An exposed phenylalanine lies at the center of this site on a bacterial response regulator. On one side of it is a hydrophobic patch edged by arginines, and on the other a cluster of acidic residues surrounds a lysine.

The target sequence is: MKNINVLVVDDEEPFAVNLSKLLTRRGYTTATAENGLTALRMIGENPFDVVLLDLKMPGLGGIETLREIKKKRPEIQVIILTGHGTVDSAMDGISLGAFDYAMKPITIRDLQEKIDQAHERKLLEEERMRSFVEGMAEKP

The starting design, a 77-residue minibinder, is: MSFDIGDFETDEELIDFIDDEFLYSLTSYQADGDDELAEELLDDLIDIIKPVAREGNDELVDYARETYDELSNYINR

The two are predicted to dock like this:
Amino acid sequence: MKNINVLVVDDEEPFAVNLSKLLTRRGYTTATAENGLTALRMIGENPFDVVLLDLKMPGLGGIETLREIKKKRPEIQVIILTGHGTVDSAMDGISLGAFDYAMKPITIRDLQEKIDQAHERKLLEEERMRSFVEGMAEKP
Amino acid sequence: MSFDIGDFETDEELIDFIDDEFLYSLTSYQADGDDELAEELLDDLIDIIKPVAREGNDELVDYARETYDELSNYINR
Repeated sequence: MKNINVLVVDDEEPFAVNLSKLLTRRGYTTATAENGLTALRMIGENPFDVVLLDLKMPGLGGIETLREIKKKRPEIQVIILTGHGTVDSAMDGISLGAFDYAMKPITIRDLQEKIDQAHERKLLEEERMRSFVEGMAEKP
Repeated sequence: MSFDIGDFETDEELIDFIDDEFLYSLTSYQADGDDELAEELLDDLIDIIKPVAREGNDELVDYARETYDELSNYINR
């Protein structure tokens, strides 16, 4: 068990379920959301460390979903899943605070590496914030 | 054939390789509509089922069949 909670956001249920199964075999705790609104609700109700976000979704799109995630829970690390036709949108997502993007096609082991790096960034940012708060409390 | 059962020392190594090929094929199809990698993996899965079944490894047979079914259904939906 890796103690990493991963949310897979993709409107293609068979894809999201299969990716979730592969990640679960690798020790992640996973959940799936079929659209941005469901993802935002789940993030409000459950702890997640990393979100794998597909940009090409109907309704509330991937970029708007990313924007709302970073507004509501800025500590969550977002990895954008992108193909060649959506690379420009993925780069916009990086500017909006996503941790990274993953270019399709991708293997599960390469995706796992990005998830682990994202989680490490989350832990480092949490430690930095804890140290900052403790430093403020110690000052007269 | 892109791989051979004999290239792997353990069932876990083979399954890990299949997992990589599965996601790579799935994401190639999802992104670009390219079913070439998926069709290649489907053929490879068929080719390994018979020798694995002859060895009596039912769990690996089931895994290969499940992977085949999920990939086939995804690209043919």

All structures here are predicted, and every binding outcome is computed from them rather than measured.

The binder lays its first helix across the site, and its third helix helps to cover target F15. Each step is compared with the reference, the best design so far, and its substitutions are carried forward only if they improve on it.

Introducing D32->S is predicted to lower binding. In the first helix, D32 only grazes target H84, and serine finds no lasting partner. Binder Y24, S28 and E70 each lose some packing, so the aspartate may help indirectly to seat the binder.

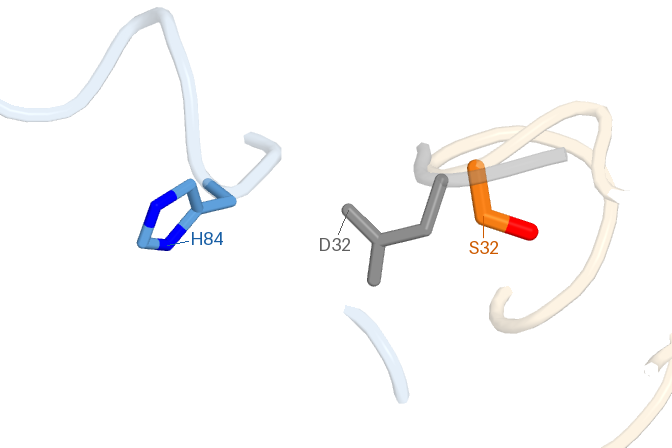
D32->S beside target H84, with the old side chain gray, the new one orange and the target blue. Throughout, dashed lines are the polar contacts of just the one model drawn; some don't hold up in repeat predictions, and the text doesn't count them.

The D20->K/L26->Y/T27->L variant's predicted grip is far looser than before. In the reference, D20 pairs with target R109 and hydrogen-bonds to the backbone of I108 and R109. Binder L26 and T27 rest against target F15, and T27 also bonds to the I106 backbone. The variant cannot be placed reliably. Charge reversal and lost hydrogen bonds are plausible causes, but the three effects cannot be separated.

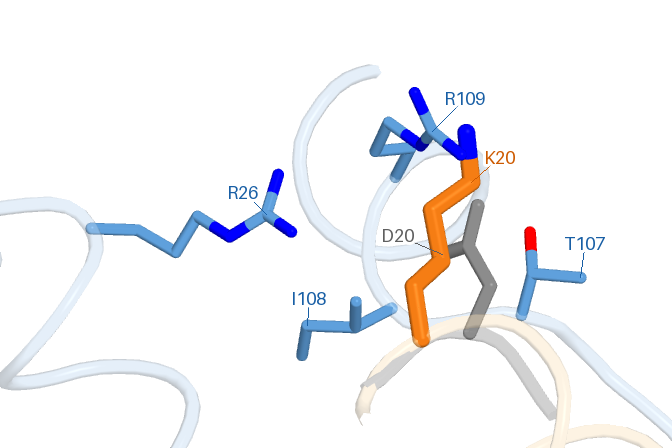
D20->K overlaid on the reference pose, near target T107, I108 and R109.

Applied to the reference, L23->R strongly disfavors modelled binding. Midway along the first helix, L23 nestles among target L19, L22, T107 and I108. With arginine no dependable complex emerges, presumably because burying a charge in this largely nonpolar hollow is costly.

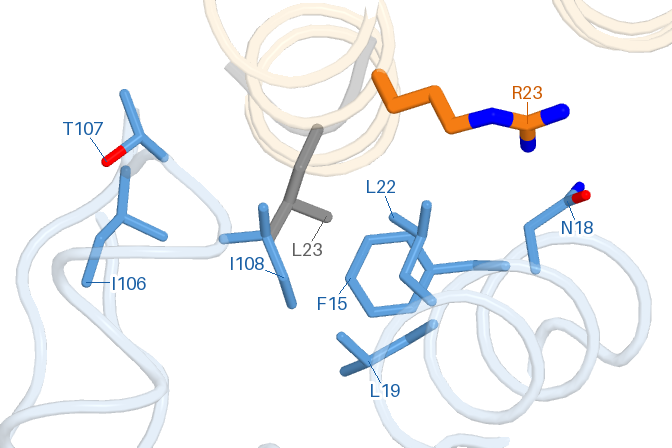
L23->R overlaid on the reference pose, among target L19, L22 and I108.

Probably, I15->F/L23->R/S28->L leaves the binder holding much less tightly, by computation. Binder I15 has no regular partner, while S28 touches target P105. The variant again lacks a settled position, and since R23 alone does the same, little can be learned about its companions.

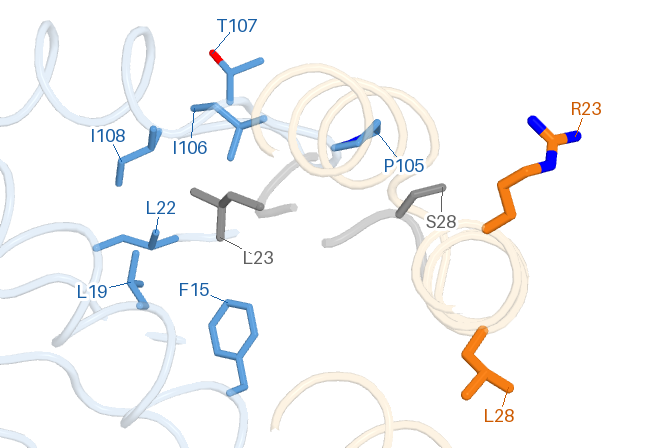
L23->R/S28->L overlaid on the reference pose, near target L22, P105 and I108.

D19->W is expected to strongly disfavor complex formation. Binder D19 lies against target L22 and forms salt bridges with R25 and R26. Tryptophan gives no credible placement, suggesting that added nonpolar bulk is a poor exchange for these charge pairs.

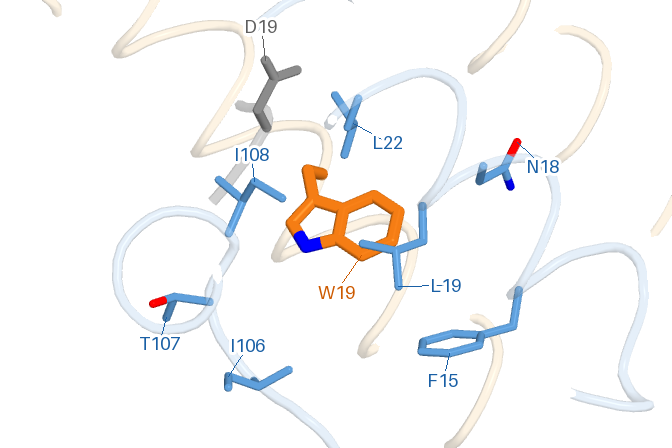
D19->W, shown with target F15, L19, L22 and I108.

Introducing D19->P is predicted to lower binding sharply. The same carboxylate is removed, and the docking is again uncertain. Proline also lacks the backbone NH that a helix uses, so it may distort the main binding helix.

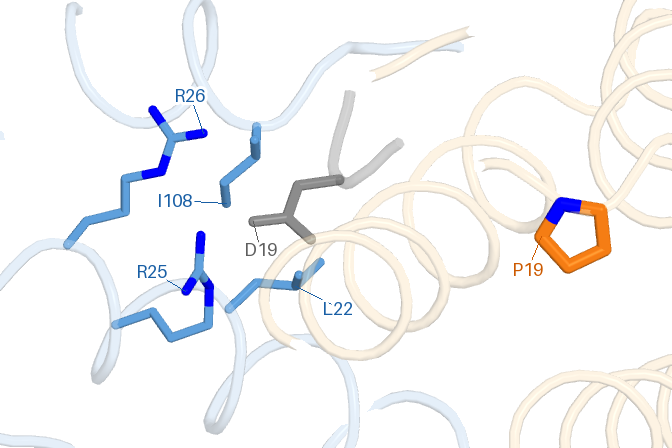
D19->P overlaid on the reference pose, near target L22, R25 and R26.

The A31->F/Y74->M/R77->K variant's computed grip is looser than before. F31 keeps alanine's contact with target K104 and adds G83 and H84. Near the binder's C terminus, M74 still covers target P14 and F15, but the Y74 hydrogen bond and R77 salt bridge to target E12 both vanish. These polar losses may outweigh the added packing.

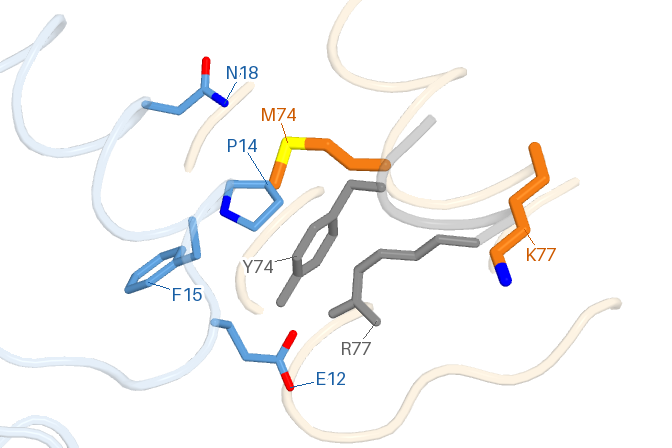
Y74->M/R77->K beside target E12, P14 and F15.

Applied to the reference, M1->S/Q30->K/D32->G strongly disfavors predicted binding. Binder M1 has no stable contact, whereas Q30 touches target F15 and hydrogen-bonds to D10, E12 and K104. The variant's placement is too doubtful to reveal a cause. Glycine may loosen the helix, at a position where serine is already unfavorable.

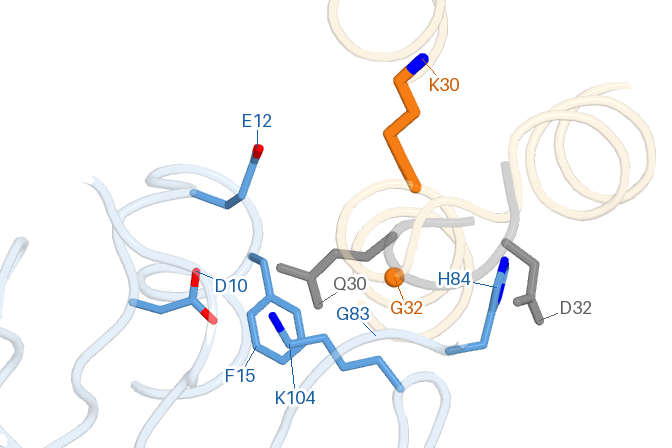
Q30->K/D32->G with target D10, E12, H84 and K104.

Probably, D16->Q leaves the binder holding less tightly in the model. The first-helix aspartate forms a salt bridge with target R26, while glutamine merely leans on R109. A neutral amide seems to suit this basic rim less well than an acid.

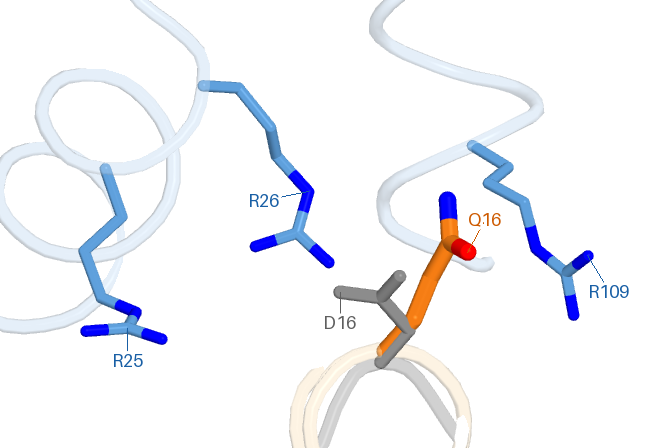
D16->Q near target R25, R26 and R109.

D19->R/L26->F/E70->K is expected to disfavor complex formation heavily. It puts a positive charge opposite target R25 and R26, enlarges a side chain on F15, and replaces the third-helix glutamate bonded to target N18. No trustworthy arrangement results, and electrostatic repulsion is a reasonable suspect.

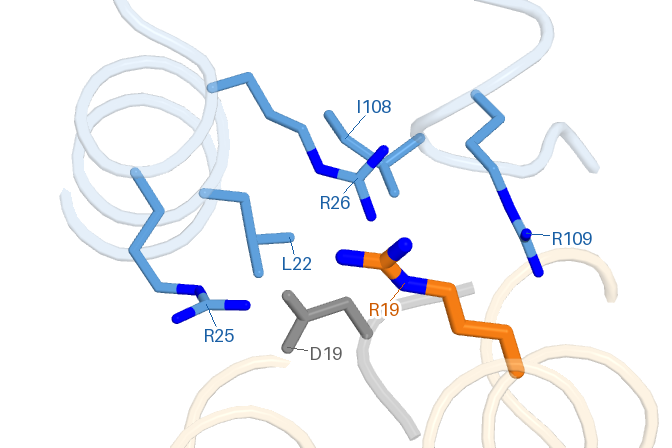
D19->R overlaid on the reference pose, near target L22, R25 and R26.

Introducing F22->L/L26->Y/T27->L is predicted to lower binding greatly. In the reference, F22 covers target N18 and L22, while L26 and T27 meet F15. The variant has no well-defined fit. It shares L26->Y/T27->L with an earlier large loss, which casts suspicion on that pair without isolating either member.

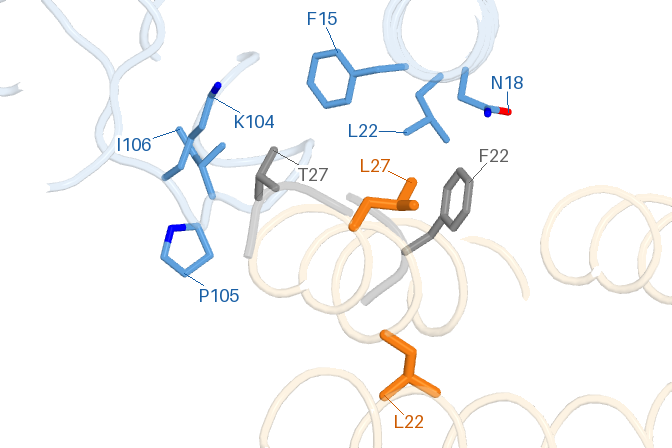
F22->L/T27->L overlaid on the reference pose, near target F15, N18, L22 and I106.

The A31->D variant's predicted grip is tighter than before. Alanine touches only target K104. Aspartate keeps that contact, reaches G83, and hydrogen-bonds to both the backbone and side chain of H84, so a small acid appears well matched to this polar spot beside a lysine. Elsewhere, binder L23 gains contact with target I106 and L111, and E70 takes over from D19 as the partner of target R25. This variant becomes the reference.

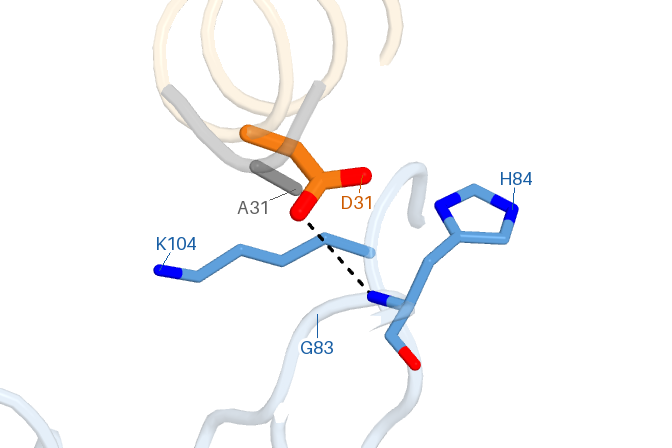
A31->D beside target G83, H84 and K104.

Applied to the new reference, D16->T/L26->M/E70->K strongly disfavors computed binding. Binder D16 now pairs with target R26 and R109, and E70 with R25, while L26 still meets F15. The variant cannot be positioned with confidence, plausibly because two acids are withdrawn from the arginine rim.

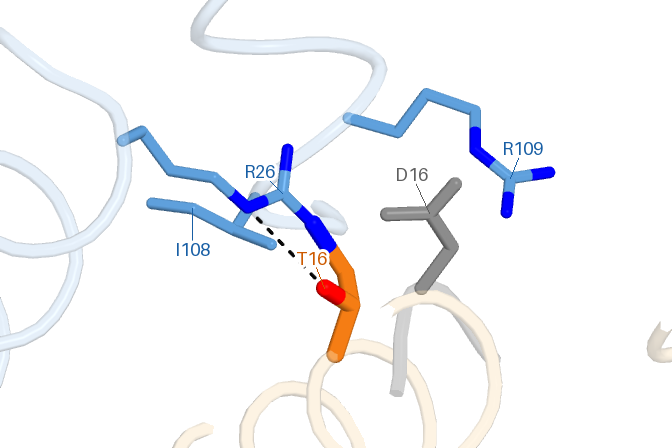
D16->T with target R26, I108 and R109.

Probably, L23->K/Q30->E/R77->Q leaves the binder holding far less tightly, as modelled. No convincing complex forms, and each substitution is a possible cause. K23 brings charge to the hydrophobic hollow, E30 would face the acidic target D10 and E12, and Q77 cannot keep the salt bridge to that glutamate.

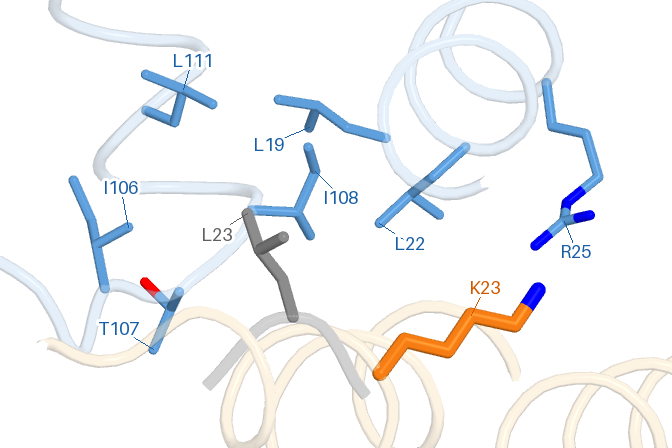
L23->K overlaid on the reference pose, among target L19, L22, I108 and L111.

Y24->F/Y29->K/S72->I is expected to strongly disfavor complex formation. Yet F24 preserves tyrosine's packing along target P105, I106 and T107, as well as its backbone hydrogen bond to I106. Binder positions 29 and 72 have no persistent partner before or after, so the contacts do not explain the loss.

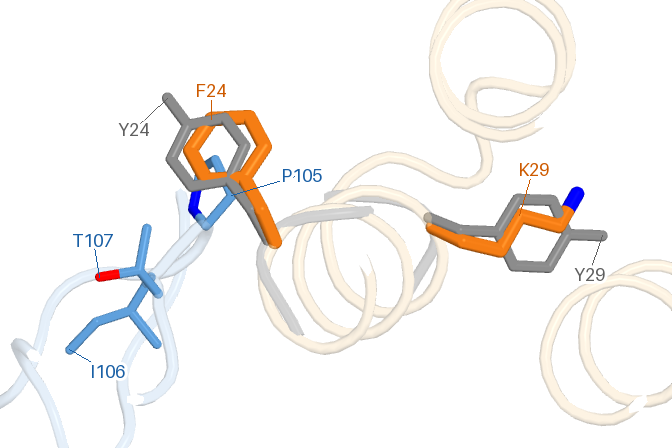
Y24->F/Y29->K with target P105, I106 and T107.

Introducing M1->S/Q30->K/V61->A is predicted to raise binding. Of these positions, only 30 engages the target. Lysine trades glutamine's hydrogen bonds for salt bridges to target D10 and D54 and lies against E12 and F15, which may outweigh the nearby like charge of K104. Binder E12 also replaces D20 as a partner of target R109. K30 is the likeliest contributor, though it is not isolated, and its earlier poor showing comes in a design with G32 and without D31 or A61. All three substitutions enter the reference.

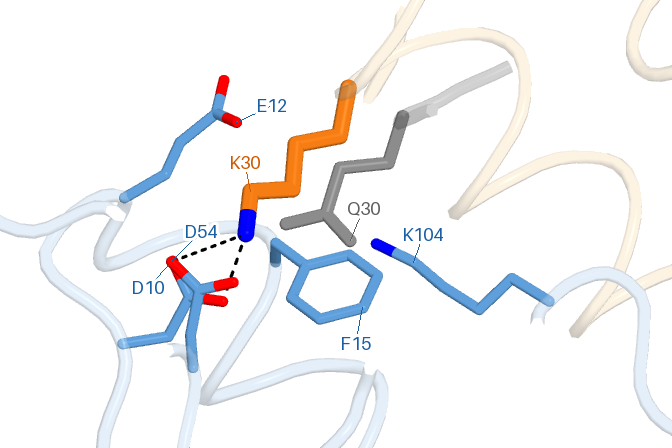
Q30->K among target D10, E12, F15, D54 and K104.

The Y29->V variant's computed grip is looser than before. Neither side chain holds a contact with the target, but binder Y24 loses its packing against target I106 and T107. Valine is a poorer helix former and may act through the shape of the first helix.

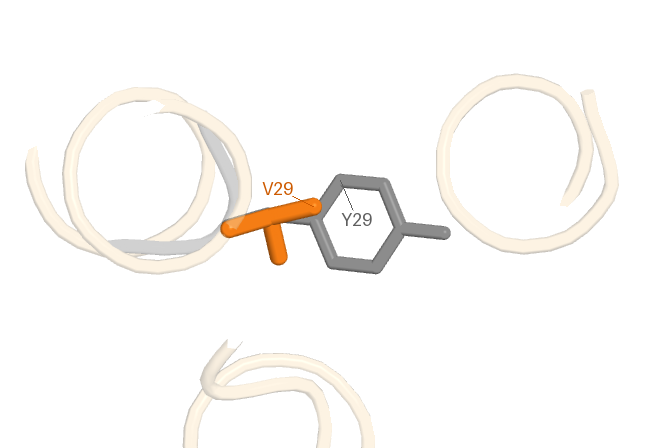
Y29->V, with no target residue close enough to be drawn.

The best design overall carries M1->S/Q30->K/A31->D/V61->A, has a confidently modelled interface, and is predicted to bind better than the start.

Its sequence is: SSFDIGDFETDEELIDFIDDEFLYSLTSYKDDGDDELAEELLDDLIDIIKPVAREGNDELADYARETYDELSNYINR

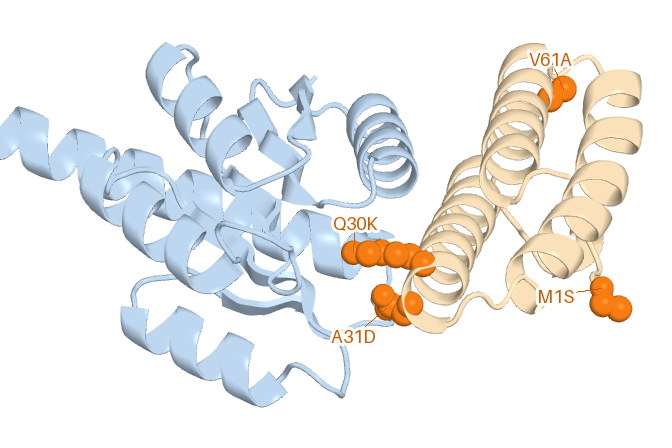
The final complex, with the target pale blue, the binder pale orange and the side chains of M1->S/Q30->K/A31->D/V61->A as orange spheres.

For this target, the predictions favor a helix with a mostly nonpolar center and complementary charges on either side. At the center, binder L23 faces the hydrophobic patch, flanked by the aromatic F22 and Y24, while L26, T27 and Y74 surround target F15. On one side, acids at binder 16 and 19 meet the arginine rim, supported by those at 12, 66 and 70, and D20 bonds to the target backbone. On the other, the favored design offers an aspartate at 31 beside target K104 and, in its company, a lysine at 30 reaching target D10 and D54.

The predictions argue against positive charge at binder 23, loss of the acids at 16 and 19, and, less certainly, bulkier residues at 26 and 27 together. They also favor keeping Y29 and D32, which seem to matter despite making little or no direct contact with the target.